An aspartate on a helix of the putative invertase inhibitor from Platanus acerifolia stood out in the binding site: flanked by small alanine and threonine side chains, it lay open to the arginines of an 80-residue minibinder. Other acidic residues dotted the same face, with nonpolar patches between them.

Target sequence: ADIVQGTCKKVAQRSPNVNYDFCVKSLGADPKSHTADLQGLGVISANLAIQHGSKIQTFIGRILKSKVDPALKKYLNDCVGLYADAKSSVQEAIADFKSKDYASANVKMSAALDDSVTCEDGFKEKKGIVSPVTKENKDYVQLTAISLAITKLLGA

Starting binder: MPSPVELRRQIRRAIKKMYRLKPAMDDPLYAKFLAELAELREKVREVGNESLEALLEEAEESLKEIFREYKRRKAEEERQ

Structure prediction before any mutation:
């Protein structure tokens, strides 16, 4: 069996937040995933998270430049800060993966995952506000959850 | 007074800092982190948010585990 499919099976079993088909499609889109080891798949998923987070930041930036409800503006600005923190955390986690410090990588990937959850949940503080990034946040959570689960498979 | 989001960010930064400085852990650094977490606990108590309380407990447990690892390492070095 392909290492991507085998890893995604284990990840989905350990992380109810991770859809198996999403995992296979996301990792499989990177040609290097098919010759990667487990550590490499963790790095690939982390890099996918960085790419996706950058797209989210750009999208939020476009919304903020438009005529937007002042109440929505606060929560979008919170998300900008959260995704900046998440990017930093994931970049450090990649370095941790490469140095085989899987406990540190685990902590930093968990922080990035929670930053996305915090962004999404922030919109729930005020009734009548709907997050414009729910799907994007959910995908980010899955990408970070894949790397997070891999740190545990590696012994974190 | 920091918002719940900003306070969450502060606690996460403290956790990341503890792991970044793990190789340099010693008794003075442990005391410094304990003081930092105590300040964060006062702010979390004022906000009264269960999610923040749980995160702070995670930070406190992480610090204890890092310190235990330091003590094991120091004990091994002294036996050699």
């Amino acid at each position: 069996a392909d290492i991507v499919q085998g890893t995604c099976k284990k990840v989905a079993q350990r992380s109810p937040n991770v859809n198996y088909d999403f995992c296979v499609k996301s990792l499989g889109a990177d040609p290097k995933s098919h010759t990667a080891d487990l550590q490499g798949l963790g790095v690939i998923s982390a890099n996918l998270a960085i790419q996706h987070g950058s797209k989210i930041q750009t999208f939020i930036g476009r919304i903020l430049k438009s005529k937007v409800d002042p109440a929505l503006k606060k929560y979008l600005n919170d998300c900008v800060g959260l995704y900046a923190d998440a990017k930093s955390s994931v970049q450090e986690a990649i370095a941790d993966f490469k140095s085989k410090d899987y406990a540190s990588a685990n902590v930093k990937m968990s922080a990035a995952l929670d930053d996305s959850v915090t962004c999404e949940d922030g919109f729930k503080e005020k009734k009548g506000i709907v997050s414009p990034v729910t799907k994007e946040n959910k995908d980010y959570v899955q990408l970070t959850a894949i790397s997070l689960a891999i740190t545990k498979l590696l012994g974190a | 007074m920091p918002s719940p989001v900003e306070l969450r960010r502060q606690i996460r930064r403290a956790i990341k800092k503890m792991y970044r400085l793990k190789p340099a852990m010693d008794d003075p650094l442990y005391a410094k982190f304990l003081a930092e977490l105590a300040e964060l606990r006062e702010k979390v108590r004022e906000v009264g948010n269960e999610s923040l309380e749980a995160l702070l407990e995670e930070a406190e447990e992480s610090l204890k585990e890092i310190f235990r690892e330091y003590k094991r390492r120091k004990a091994e070095e002294e036996r050699q």

That aspartate was D114, and it formed salt bridges with R8 and R12 on the binder's first helix. Binder R9 and R13 paired with target D85, R20 with target E92, and loop residue K22 with target D101. Binder V5 rested against target D78, K16 hydrogen-bonded to target S89, and Y19 lay on target S104 and V107. All structures and binding effects described here were computed, not measured.

## Variant 1: R8Y, R9N, R20L

Replacing three first-helix arginines through R8Y, R9N and R20L left predicted affinity about level with the start. The binder adopted a different pose, in which Y8 and N9 had no stable partners and L20 lay against target I129 and V130. The arginines' salt bridges to target D114, D85 and E92 were gone. Because the pose changed, the result said little about any single edit at the original site, and the start remained the running best.

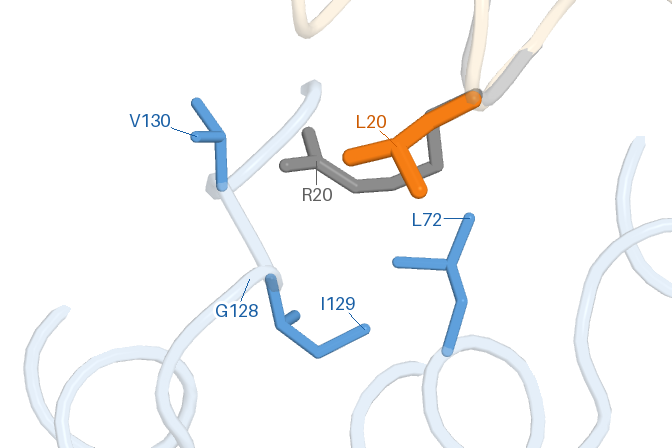
R20L near target L72, G128, I129 and V130, with the old binder laid onto the new pose, the old side chain gray, the new one orange and target residues blue. Here and below, any dashes link polar atoms that lie close in one sampled model; the text goes by what most predictions agree on, which may be fewer bonds.

## Variant 2: R9Y, Y19I

With R9Y and Y19I, computed binding went down. Binder R9 had lain across target G81 and L82 while pairing with D85, and binder Y19 had covered target S104 and V107. The variant could not be placed reliably, so its contacts were unknown. Losing either the charge or the broad ring at position 19 may have hurt, and neither edit was kept.

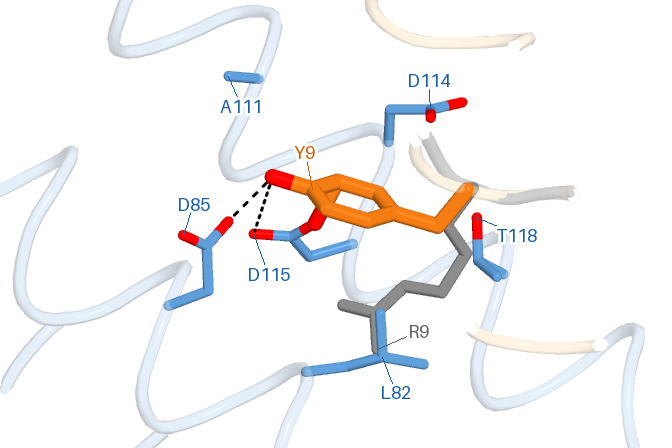
R9Y with target L82, D85, A111, D114, D115 and T118, the old binder superimposed on the new pose.

## Variant 3: R8Y

R8Y alone made predicted affinity rise sharply. Where the arginine had paired with target D114 and touched T118, the tyrosine nestled against target L82, D114, D115 and T118 and hydrogen-bonded to D115, including its backbone. A broad ring tipped with a hydroxyl plausibly suited this partly nonpolar, partly acidic patch.

The pose also shifted. Binder K16 exchanged its bond to target S89 for a salt bridge with E92, and binder R13 let go of target D85. This variant became the running best.

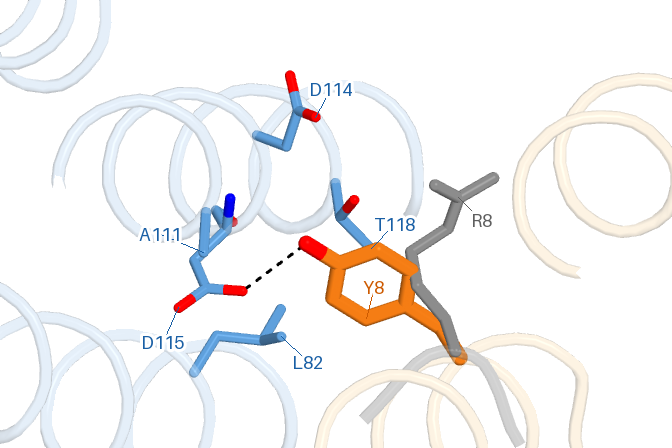
R8Y among target L82, A111, D114, D115 and T118.

## Variant 4: R12M

Computed binding held roughly steady after R12M, one helical turn along. Methionine kept the contact with target A111 but gave up the salt bridge to D114. Among other adjustments, binder R13 regained target D85 and binder K16 returned from target E92 to S89. The charge at position 12 therefore seemed dispensable, perhaps because these changes compensated. The edit was not carried forward.

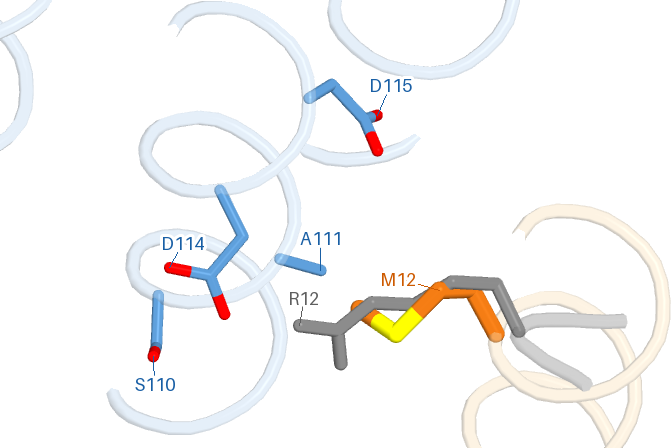
R12M beside target S110, A111, D114 and D115.

## Variant 5: K16A

The modelled interface deteriorated with K16A. From the first helix, the lysine had hydrogen-bonded to target S88 and paired with E92, whereas alanine made no lasting contact. A methyl group was probably too short to reach this polar patch. New contacts from binder V5 to target T118 and binder R13 to target D85 did not make up the loss, and K16 stayed.

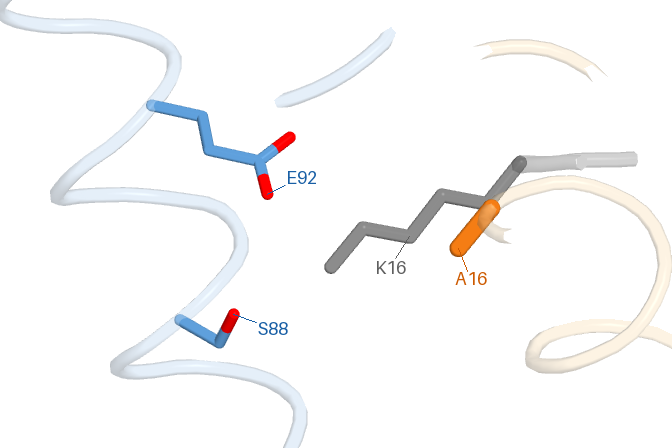
K16A opposite target S88 and E92.

## Variant 6: R12W, R13K

Together, R12W and R13K sent computed binding up. The tryptophan spread over target S110, A111 and D114 and replaced the arginine's salt bridge with a hydrogen bond to D114. An indole can cover small residues while offering its NH to a carboxylate, which may explain the gain.

Position 13 had no persistent contact before or after, although neither edit was tested alone. Binder K16 moved from target E92 to S89 and K108, and binder Y19 picked up target V107. Both edits entered the running best.

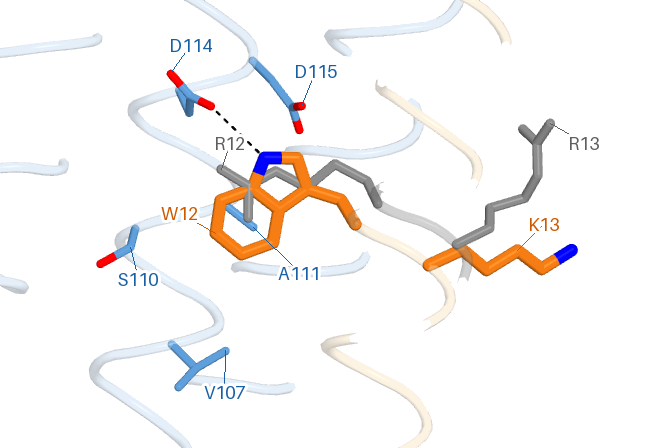
R12W and R13K with target V107, S110, A111, D114 and D115.

## Variant 7: Y8R

Y8R restored the original residue, and predicted affinity rose. The tyrosine's packing across target L82, D114, D115 and T118 and its hydrogen bonds to those aspartates gave way to a salt bridge with D114, plus packing and a hydrogen bond at T118.

The preference seen in variant 3 had thus reversed. One possible reason was that R12W had removed the other positive partner of target D114, making a charge at binder position 8 more valuable. R8 was carried forward.

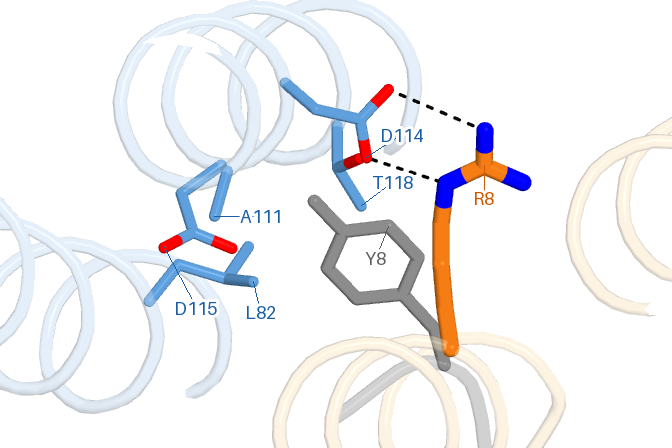
Y8R facing target L82, A111, D114, D115 and T118.

## Variant 8: R8N, K16F

Predicted affinity fell steeply under R8N and K16F. Asparagine still hydrogen-bonded to target D114 and T118, but could not form a salt bridge. Phenylalanine lay against target V107, K108 and A111 without the lysine's bond to S89. Binder R20 also lost target E92, and binder R9 slipped off target L82. Weaker polar anchoring was a reasonable explanation, though the cost could not be divided between the edits. Both were dropped.

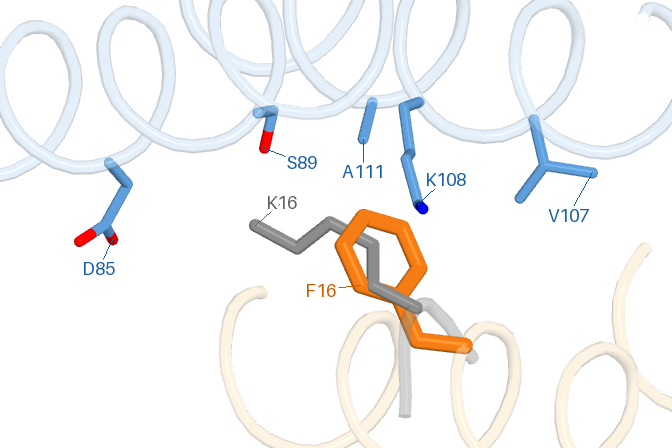
K16F amid target D85, S89, V107, K108 and A111.

## Variant 9: R9N, K16D, K22M

The combination of R9N, K16D and K22M drove computed binding far down. In the running best, these positions had supplied a salt bridge to target D85, a hydrogen bond to S89 and a salt bridge to D101, respectively. No trustworthy pose emerged for the variant. Removing positive charges and adding a negative one probably matched the acidic face poorly, and the running best stood.

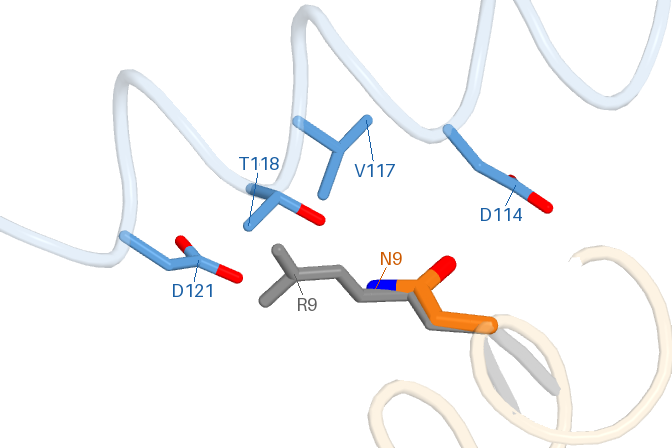
R9N with target D114, V117, T118 and D121, the old binder overlaid on the new pose.

## Variant 10: K16Q

K16Q made little difference to predicted affinity. Like lysine, glutamine hydrogen-bonded to target S89 and leaned on K108, though it no longer touched A111. Binder K13 gained a salt bridge to target D85. In this setting, reach and a polar tip appeared to matter more at position 16 than positive charge. The running best was unchanged.

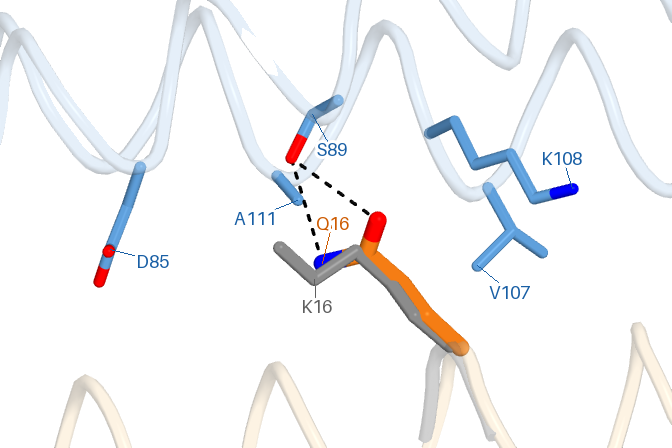
K16Q near target D85, S89, V107, K108 and A111.

## Variant 11: S3T, E65I

After S3T in the binder's opening loop and E65I in its third helix, the modelled interface was about as good as before. Neither position engaged the target steadily in either form. Elsewhere, binder K13 paired with target D85 and binder Y19 and K22 reached target S104, while binder R8 lost its hydrogen bond to target T118. These rearrangements brought no clear benefit, and the edits were set aside.

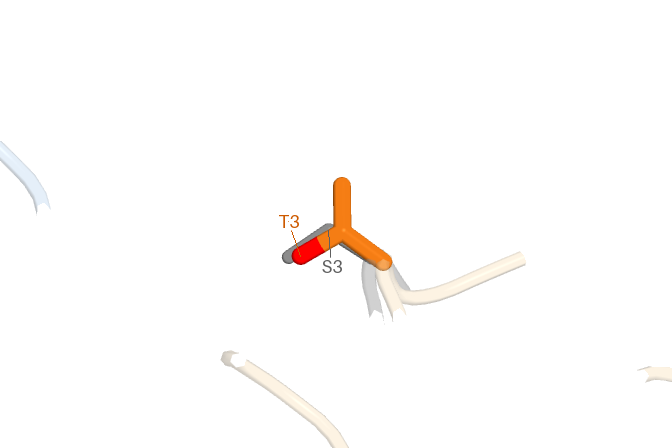
S3T, with no target residue near enough to draw.

## Variant 12: M1G, K16Q, S62H

When M1G, K16Q and S62H were combined, the modelled interface improved. Binder Q16 again kept the bond to target S89 and the contact with K108. The binder's first residue remained unengaged, and H62 on its third helix only grazed target V107. Binder K13 gained a salt bridge to target D85, and binder Y19 settled onto target S104.

Since K16Q alone had been neutral, the gain presumably involved one or both of the other edits, but the contacts did not show how. All three joined the running best.

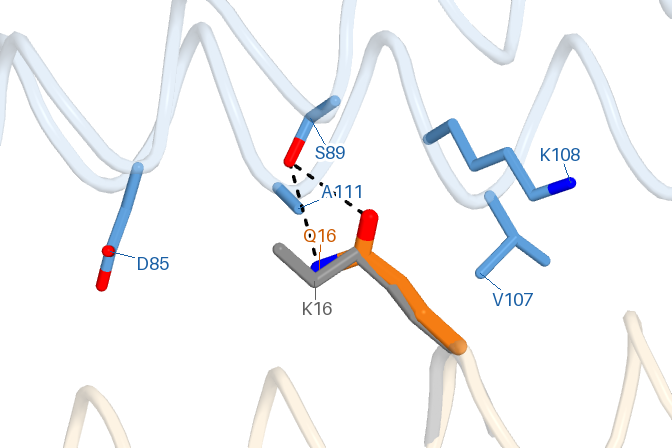
K16Q alongside target D85, S89, V107, K108 and A111.

## Variant 13: L37I

Computed binding scarcely moved with L37I. Neither leucine nor isoleucine at this second-helix position held a contact with the target, consistent with a conservative swap having little effect. Leucine was retained.

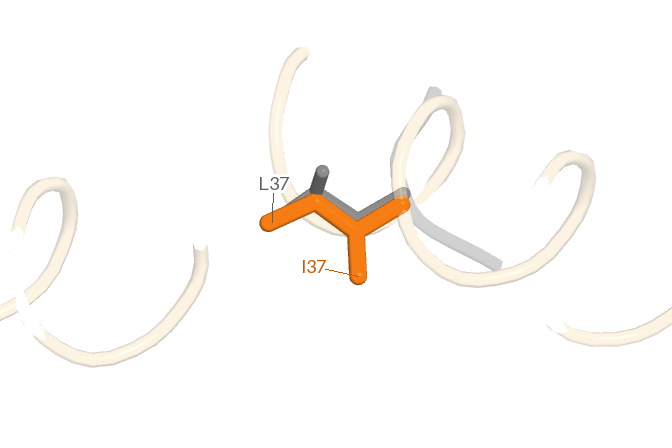
L37I, with no target residue within drawing range.

## Variant 14: Q10M, Q16E, P28G

Q10M, Q16E and P28G left predicted affinity essentially where it was. Binder positions 10 and 28, on the first and second helices, had no regular target partner before or after. Glutamate preserved the bond to target S89 and the packing against K108, and added A111. It also brought a negative charge close to target E92, while binder R9 lost its hydrogen bond to the backbone of target G81. The retained polar contact and added packing may have offset those costs. None of the edits was adopted.

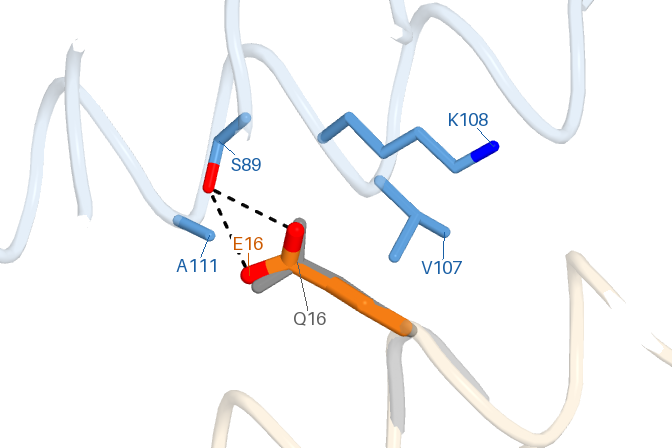
Q16E next to target S89, V107, K108 and A111.

## The final design

Variant 12 was the best overall, with predicted affinity far above that of the start. It carried M1G, R12W, R13K, K16Q and S62H.

Final binder: GPSPVELRRQIWKAIQKMYRLKPAMDDPLYAKFLAELAELREKVREVGNESLEALLEEAEEHLKEIFREYKRRKAEEERQ

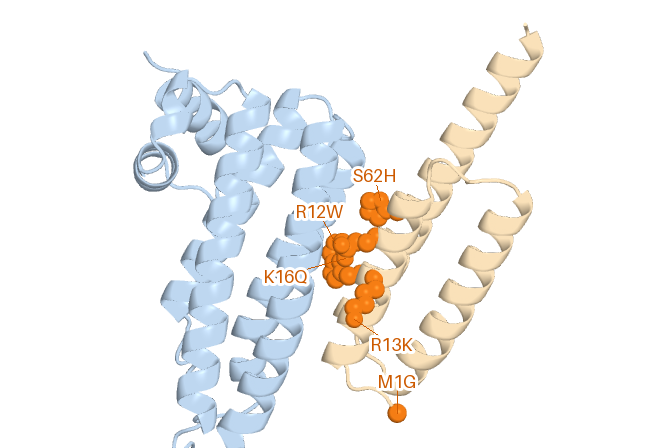
The whole final complex, with the target pale blue, the binder pale orange and side chains that differ from the start as orange spheres.

## What the target wanted

The predictions favored a positively charged helix laid along the target's acidic face. Around target D114, the preferred pairing was binder R8 for the salt bridge and W12 for a hydrogen bond and cover over target S110 and A111, though W12 arrived together with R13K. Tyrosine was preferred at position 8 in the earlier setting with R12 and R13, so these neighbors were best judged as a group.

At binder position 16, the predictions favored a fairly long polar side chain able to reach target S89. Lysine and glutamine both served, and glutamate was tolerated alongside other edits. The rest of the modelled interface rested on positive side chains, with binder R9 and K13 at target D85, R20 at target E92 and K22 at target D101. Packing came from binder V5 on target D78 and L82 and from the ring of binder Y19 on target S104 and V107.

The predictions argued against trimming position 16 to alanine. They also disfavored R9Y with Y19I and, most strongly, the combinations that removed positive charge from position 16 together with that at position 8 or 9.